# Editing a helical minibinder against a halobacterial peroxiredoxin

The binder covered a two-part surface on a thioredoxin-dependent peroxiredoxin from Halobacteria. One part was a largely acidic stretch of loops and helices with a tyrosine in its midst. The other was a region of strand and loop that presented a leucine and two phenylalanines.

Target sequence: MLDVGDDAPEFELPNQRGDSVRRSDFDGQRLVVYFYPRANTDGCTTEACEFDDAKPAFADLDAHIVGISDDPVDDLESFAGEYDLSFDLLSDEYGEVATLYESYGEKQLFGNTFDGVFRNTYVVGPEGRIEEVYEGVSPEGHAEAVLEDLE

Starting binder, 72 residues: GATEEELEEALAVVRASQNQRRMLMRIIRRYERGGDFSPEEAERLKRELAEVEENLRRARRRFYELLDELNQ

Predicted complex (target, then binder):
Amino acid sequence: MLDVGDDAPEFELPNQRGDSVRRSDFDGQRLVVYFYPRANTDGCTTEACEFDDAKPAFADLDAHIVGISDDPVDDLESFAGEYDLSFDLLSDEYGEVATLYESYGEKQLFGNTFDGVFRNTYVVGPEGRIEEVYEGVSPEGHAEAVLEDLE
Amino acid sequence: GATEEELEEALAVVRASQNQRRMLMRIIRRYERGGDFSPEEAERLKRELAEVEENLRRARRRFYELLDELNQ
């Protein structure tokens, strides 16, 4: 995991609409960057919907939310449309940004291994430095826990 | 329906494609940092990268389709 006080790595990734979103677009504000393994699965849907429900409360604290996975843009578009998700879902198809955030690596499924995205969350402060780190989170209740820590 | 053997084969393709892309990206990044490759060779490598990236996308879609079928 990156540590509190580290510079948050820069990124530029397409969102679910194909629009470019950069980490530096949020300079001067807080940015919640949450990584998740795969769109449109039970845990990832719960997490996304809870962040979306909390979005007005985050906005009141001048905090923005992005979710990052290795899904292609088309899959993120379908995911956002199905659940009416309004915050940016970013496509890190090759795991390069997740790697910079130490949130990408070997996972095991049915005794087999593959590279994938870990469920980690970072809060990036207005100066572009990491203020909070959440490693290996459970989806349920996570958005509320992050929100409470920002108050 | 999907079998564990089919899933293992699909995962192997995903991993091979990921490794191939990683190797190509190392070369391309060296060129972008002032490597000694010709512009023609750099363009060829970028075209090869695009082919590998398309193959990886297809392999991951196949893997997830099989995973979803197996988990039903």

All structures and outcomes here came from computational prediction, and real binding may differ.

The binder lay on the target with two helices. Helix 1 reached from the target's Phe110, Asn112 and Phe114 to Asp115, Tyr94 and Glu96. Helix 2 ran back from Tyr94, past Glu93, Asp70 and Asp75, to Arg38, Leu109 and Phe110. Each design was made from the running best and compared with it. Edits always name binder positions.

## 1. Y64Q

The binder's Tyr64, on helix 2, packed against the target's Arg38. The Y64Q variant's predicted affinity for the target decreased sharply, and no reliable pose emerged. A flat aromatic ring can lie along an arginine side chain, and the smaller, flexible glutamine probably could not replace that surface. The starting design remained the running best.

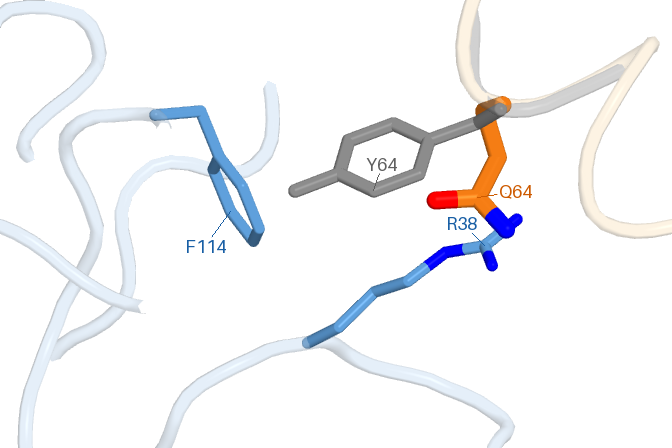
Y64Q beside the target's Arg38 and Phe114, with the old side chain gray, the new one orange and target residues blue. These views use one predicted model apiece and draw its polar contacts as dashes; only those that persist from model to model count as bonds in the text.

## 2. E4M

Glu4, near the start of helix 1, had no steady contact with the target. The modelled grip of the E4M variant tightened. Met4 packed against the target's Phe110, so the likely gain came from placing a flexible, nonpolar side chain against that ring. This design became the running best.

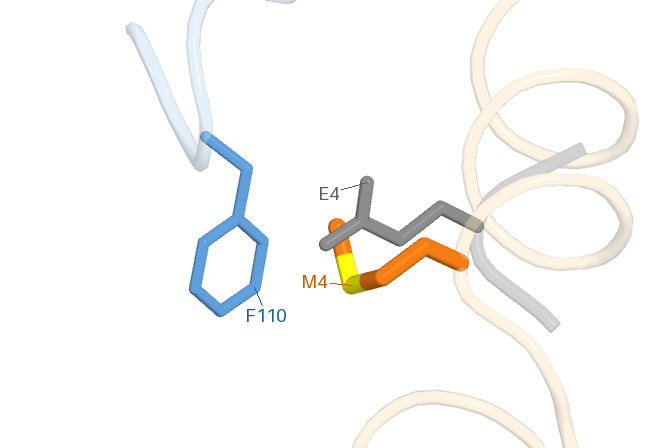
E4M with the target's Phe110.

## 3. Q18A+R61W+L67F

On helix 1, Gln18 lay against the target's Asp115 and hydrogen-bonded to its backbone. On helix 2, Arg61 formed a salt bridge with the target's Asp75, and Leu67 touched its Leu109.

In predicted binding, this set fell far below the running best and was discarded. The binder could not be placed with confidence. Losing two polar links may have mattered, but the three edits could not be judged separately.

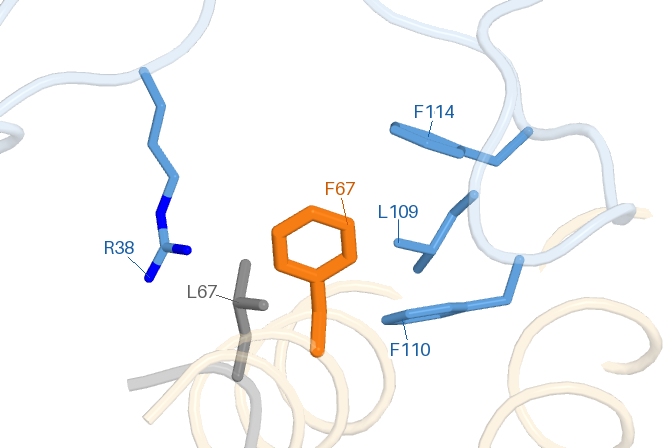
L67F among the target's Arg38, Leu109, Phe110 and Phe114.

## 4. E8Q+R21F

Both positions lay on helix 1. Glu8 only grazed the target's Phe110 and Asn112, while Arg21 rested on its Tyr94 and paired with its Glu96.

In the presence of E8Q+R21F, computed binding appeared greatly diminished, with no dependable pose, and neither edit was kept. Phenylalanine offers an acidic neighbour neither a charge nor a hydrogen bond, which was one possible cause.

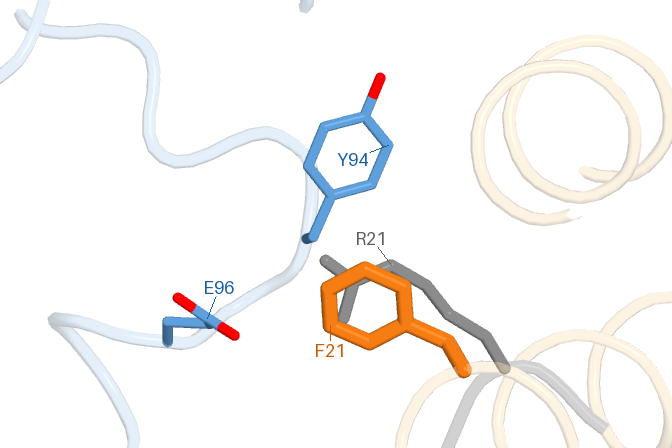
R21F near the target's Tyr94 and Glu96.

## 5. L11Q+L67M

Leu11 on helix 1 packed against the target's Asn112 and Phe114, and Leu67 on helix 2 against its Leu109. With L11Q+L67M in place, the binder was predicted to underperform the running best by a wide margin. Its position was uncertain, and the pair was dropped. A polar amide may have suited the spot beside Phe114 poorly, though a cost from Met67 could not be excluded.

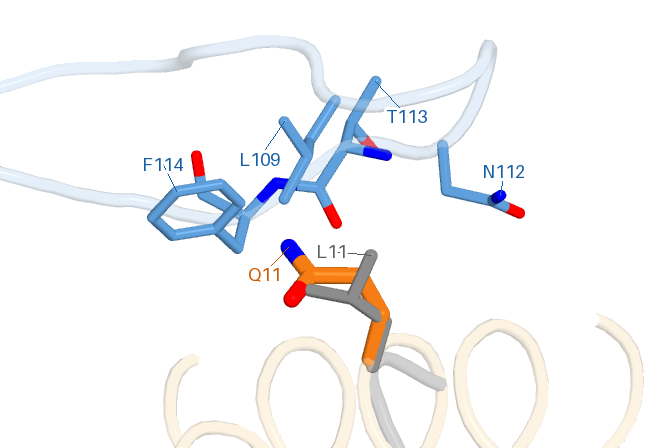
L11Q with the target's Leu109, Asn112, Thr113 and Phe114.

## 6. L11Q+Q18W+R21Y

These edits replaced three helix 1 contacts: Leu11 with the target's Asn112 and Phe114, Gln18 with Asp115, and Arg21 with Tyr94 and Glu96. When all three edits were present, the binder's expected hold loosened greatly, and the design was set aside without a trustworthy pose. Gln11 again fell under suspicion, but so did the bulky tryptophan in place of a glutamine that had reached the target's backbone.

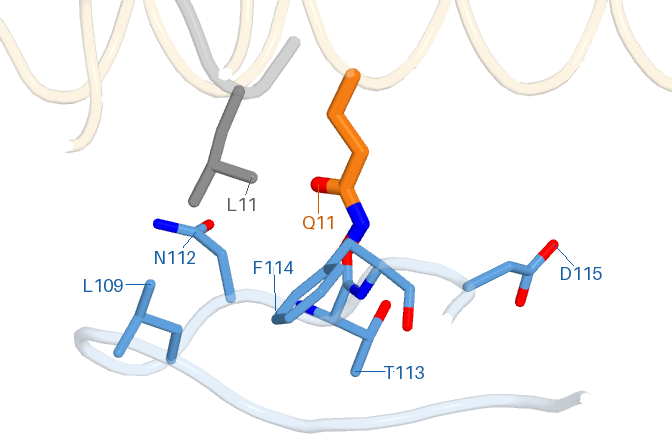
L11Q near the target's Leu109, Asn112, Thr113, Phe114 and Asp115.

## 7. L11Y+R61E

Leu11 sat against the target's Asn112 and Phe114, and Arg61 bridged to its Asp75. The variant's predicted affinity decreased steeply. No convincing complex formed, and the running best stood. Tyrosine may have been too large for position 11, and Glu61 would have faced a like charge on Asp75.

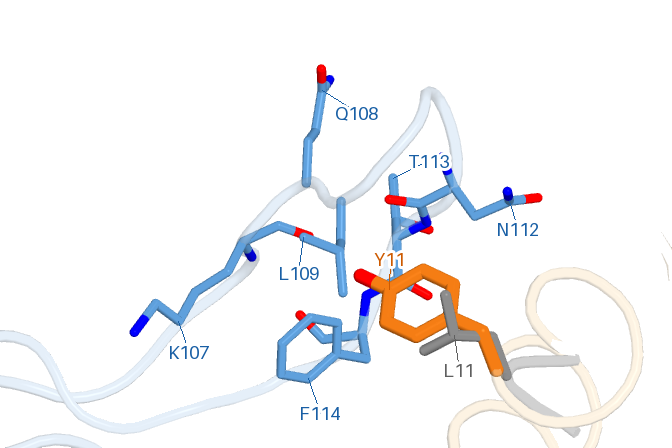
L11Y beside the target's residues Lys107 to Leu109 and Asn112 to Phe114.

## 8. L11V+A50R+L67Y

Leu11 contacted the target's Asn112 and Phe114, and Leu67 its Leu109. Ala50, on helix 2, had no consistent partner. The modelled grip of this variant tightened, and all three edits entered the running best.

Val11 and Tyr67 kept their predecessors' partners, Arg50 found none, and the bridge from Arg61 to the target's Asp75 disappeared. These contacts did not explain the gain. A compact valine or a broader ring may have fitted better, and the added positive charge may have suited the acidic target.

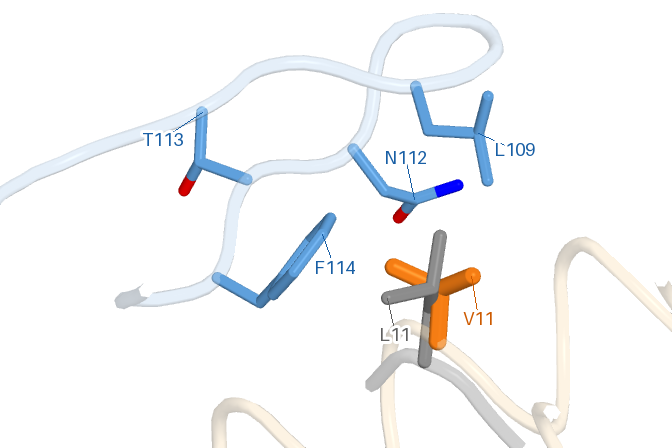
L11V with the target's Leu109, Asn112, Thr113 and Phe114.

## 9. A2P+V11A+R21Y

Ala2, in the binder's opening loop, made no steady contact. Val11 touched the target's Asn112 and Phe114, and Arg21 its Tyr94 and Glu96. This set roughly matched the running best in predicted binding and was not adopted.

Pro2 stayed unengaged. Ala11 retained only the target's Phe114, against which the binder's Val14 and Arg15 now also packed. Tyr21 lay on the target's Tyr94 and hydrogen-bonded to Glu96. Neighbours seemed to compensate for the smaller residue at 11, and a hydroxyl perhaps stood in for the charge at 21.

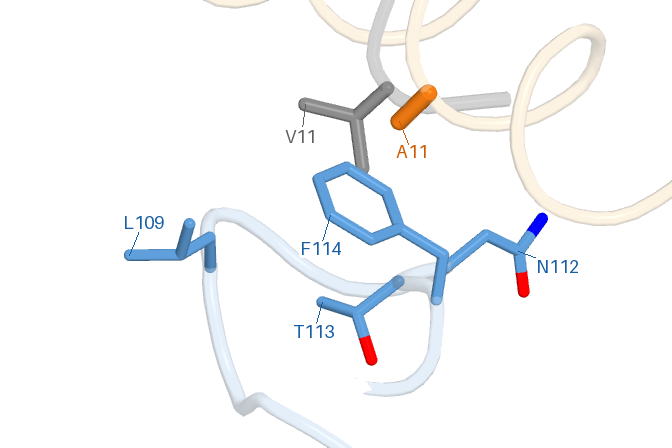
V11A with the target's Leu109, Asn112, Thr113 and Phe114.

## 10. R21H

Arg21 both packed against the target's Tyr94 and formed a salt bridge with Glu96. In the presence of R21H alone, computed binding appeared diminished, so arginine stayed. His21 kept the Tyr94 contact but lost Glu96. Histidine is shorter and mostly uncharged, and the missing bridge was the likely cost in this background.

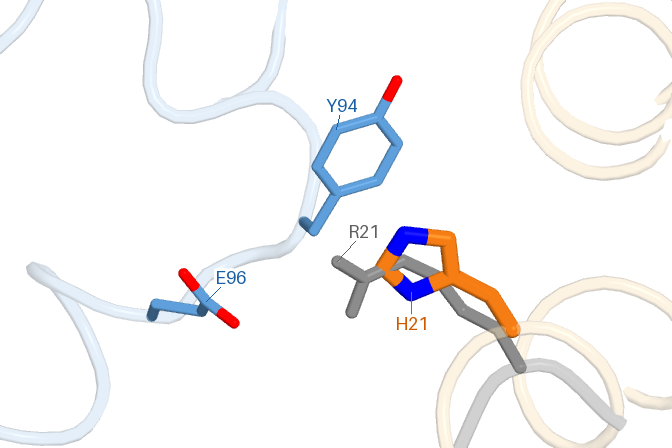
R21H beside the target's Tyr94 and Glu96.

## 11. E8S+V11P+R22K

Along helix 1, Glu8 brushed the target's Phe110 and Asn112, Val11 packed on Asn112 and Phe114, and Arg22 paired with Asp115. With these edits in place, the binder was predicted to fall far short of the running best. It had no well-defined pose, and nothing was carried forward. Proline was the leading suspect because it interrupts a helix's backbone hydrogen bonds, although it was not tested alone.

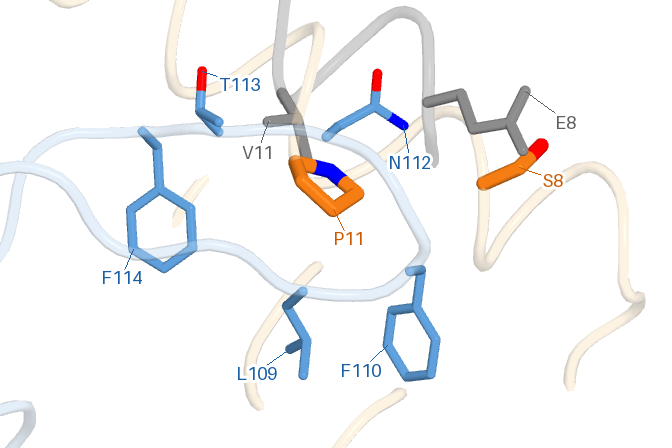
V11P and E8S near the target's Leu109, Phe110, Asn112, Thr113 and Phe114.

## 12. R21H+E53I+Y64N

Arg21 and helix 2's Glu53 both contacted the target's Tyr94, with Arg21 also bridging to Glu96. Tyr64 lay against the target's Arg38. Given these edits, the binder's expected hold loosened drastically, no pose was credible, and the set was rejected. R21H had already carried a predicted cost, and Y64N, like Y64Q, traded the ring for an amide, so losses may have compounded.

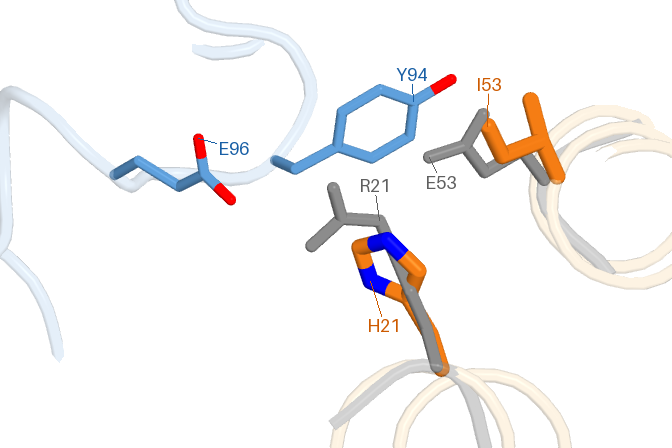
R21H and E53I around the target's Tyr94 and Glu96.

## 13. R60K

Arg60, on helix 2, engaged the target's Asp70 through packing, a salt bridge and a hydrogen bond to its backbone. The R60K variant's predicted affinity decreased, and the edit was not kept.

Lys60 preserved only the salt bridge. Elsewhere, the binder's Val14 and Gln18 gained contact with the target's Phe114, while Tyr67 lost Leu109. Arginine's broad guanidinium group probably made several simultaneous interactions more readily than lysine's single amine.

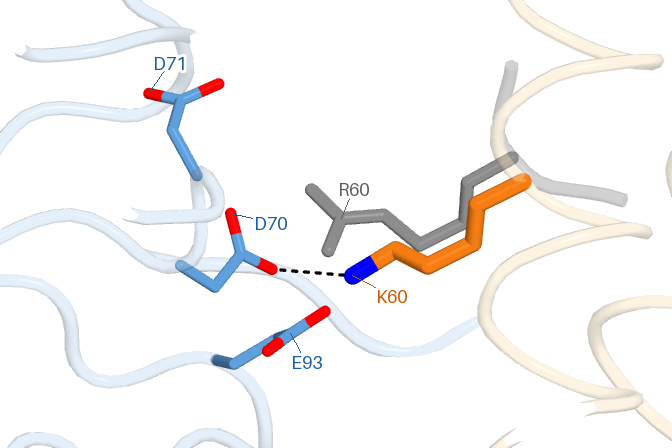
R60K with the target's Asp70, Asp71 and Glu93.

## 14. V14A+R57E+D68E

Val14 on helix 1 lightly touched the target's Phe114. On helix 2, Arg57 paired with the target's Glu93, and Asp68 with its Arg38. The variant's modelled grip loosened severely, leaving its placement unresolved and the running best unchanged. Reversing the charge opposite Glu93 was the most plausible cause, though the two milder edits may have contributed.

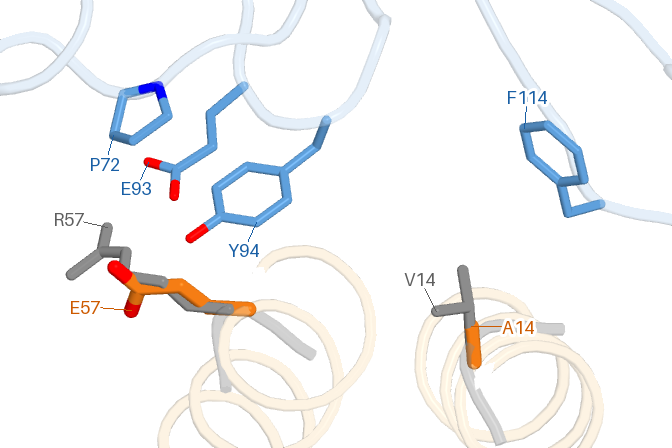
R57E and V14A with the target's Pro72, Glu93, Tyr94 and Phe114.

## 15. E8A+E54R+R60K

Glu8 skimmed the target's Phe110 and Asn112, Glu54 on helix 2 had no regular partner, and Arg60 held the target's Asp70. This set stood about level with the running best in predicted binding and was not taken forward.

Ala8 just reached the target's Asn112, and Arg54 stayed unpaired. This time Lys60 kept both the salt bridge and the backbone hydrogen bond to Asp70, and the binder's Arg61 regained Asp75. Removing two negative charges near an acidic target may have offset the cost of lysine.

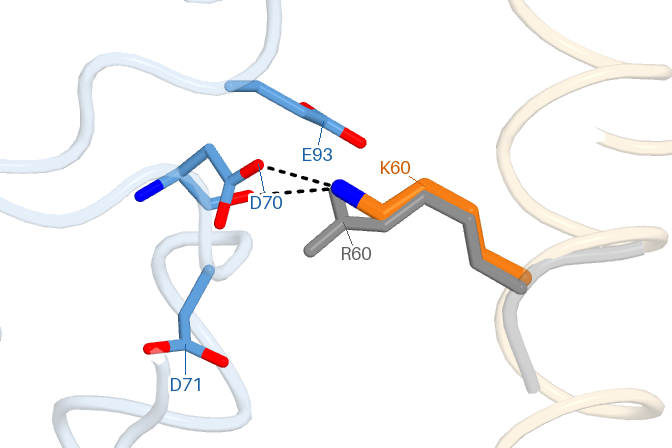
R60K near the target's Asp70, Asp71 and Glu93.

## 16. E8A+F63M

Glu8 made glancing contact with the target's Phe110 and Asn112, while Phe63 on helix 2 packed against its Leu109 and Phe114. In the presence of E8A+F63M, computed binding appeared enhanced, and this design became the running best.

Met63 kept both partners, and Ala8 grazed Asn112. The binder's Val14 settled on the target's Phe114, and Met25 on Tyr94. Arg21 exchanged its Glu96 bridge for a hydrogen bond to the backbone of Glu93. Meanwhile, Leu56 left Tyr94, and Arg60 lost its backbone bond to Asp70. Flexible methionine may have let the helices reseat, or helix-favouring alanine may have helped.

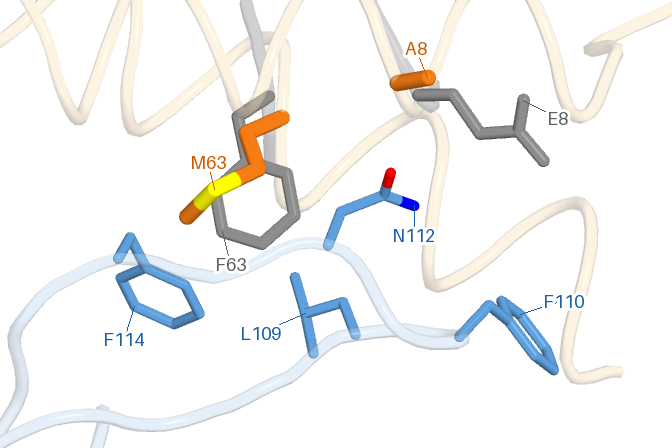
F63M and E8A with the target's Leu109, Phe110, Asn112 and Phe114.

## 17. E6D+R21H+N55R

Glu6 on helix 1 and Asn55 on helix 2 had no lasting target contacts. Arg21 now lay on the target's Tyr94 and bonded to the backbone of Glu93. With these edits in place, the binder was predicted to outbind the running best, and it took that place.

His21 packed on Tyr94, while Asp6 and Arg55 remained unengaged. The binder's Gln18 gained a hydrogen bond to the target's Tyr104. Leu56 returned to Tyr94, as Met25 lost its packing and Glu53 its hydrogen bond there. Unlike in design 10, Arg21 had no Glu96 bridge to lose, which may have made histidine acceptable. No single edit could be credited.

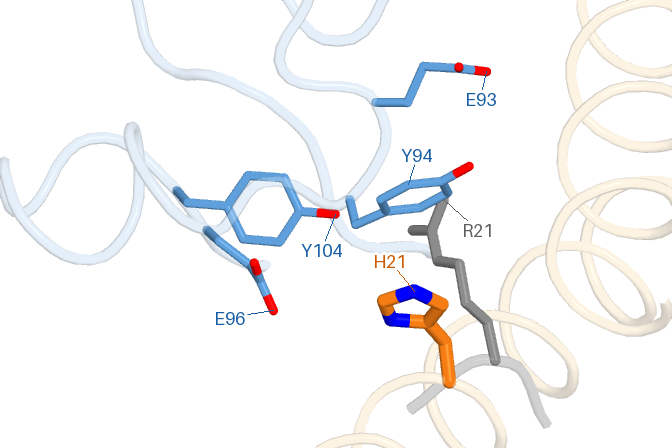
R21H among the target's Glu93, Tyr94, Glu96 and Tyr104.

## 18. M4H+A8H+R57Y

Met4 packed on the target's Phe110, Ala8 skimmed its Asn112, and Arg57 lay against its Pro72 while pairing with Glu93. With this set present, the binder's expected hold loosened greatly. No pose could be trusted, and the edits were dropped. Giving up both the methionine packing and a salt bridge probably hurt, and His8 may have added crowding.

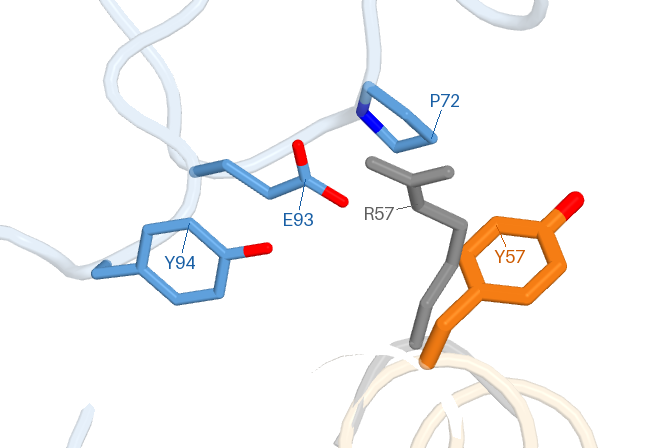
R57Y beside the target's Pro72, Glu93 and Tyr94.

## The overall best

Design 17 was the best overall, with a confidently modelled interface and predicted binding far better than the start's. It carried E4M+E6D+A50R+N55R together with the interface edits E8A+L11V+R21H+F63M+L67Y.

Final binder: GATMEDLAEAVAVVRASQNQHRMLMRIIRRYERGGDFSPEEAERLKRELREVEERLRRARRRMYELYDELNQ

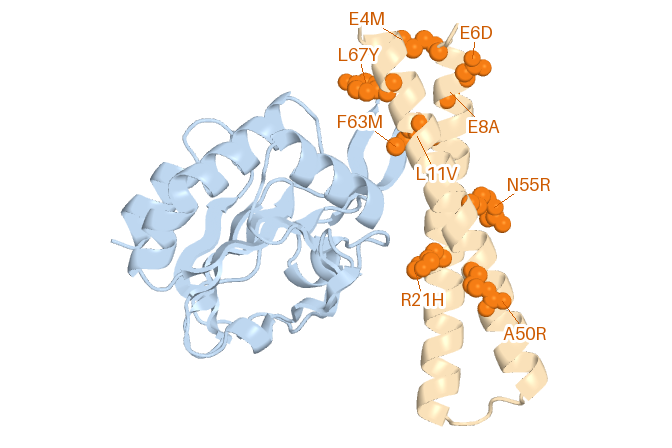
The final complex, with the target pale blue, the binder pale orange and side chains that differ from the start as orange spheres.

## What this target wants from a binder

The predictions favoured nonpolar cover for the target's Leu109, Phe110 and Phe114, supplied by the binder's Met4, Leu7, Val11, Val14, Met63 and Tyr67. Methionine at 4 was the only gain traced to a single edit. Position 11 accepted leucine, valine or alanine, whereas every design with glutamine, tyrosine or proline there fared badly, always alongside other edits. Position 64 favoured its aromatic ring against the target's Arg38, which also paired with the binder's Asp68.

The acidic surface favoured positive partners. In the final model, the binder's Arg57 paired with the target's Glu93, Arg60 with Asp70 and Asp71, Arg61 with Asp75, Arg15 with Glu106, Arg22 with Asp115 and Arg29 with Glu96. Gln18 added hydrogen bonds to the target's Tyr104 and the backbone of Asp115. The target's Tyr94 was flanked by the binder's His21, Glu53 and Leu56, although histidine's suitability depended on the surrounding edits.

On balance, the predictions favoured keeping arginine over lysine at 60, and avoiding amides at 64, polar or oversized residues at 11, proline within a contact helix, and acidic residues at 57 and 61.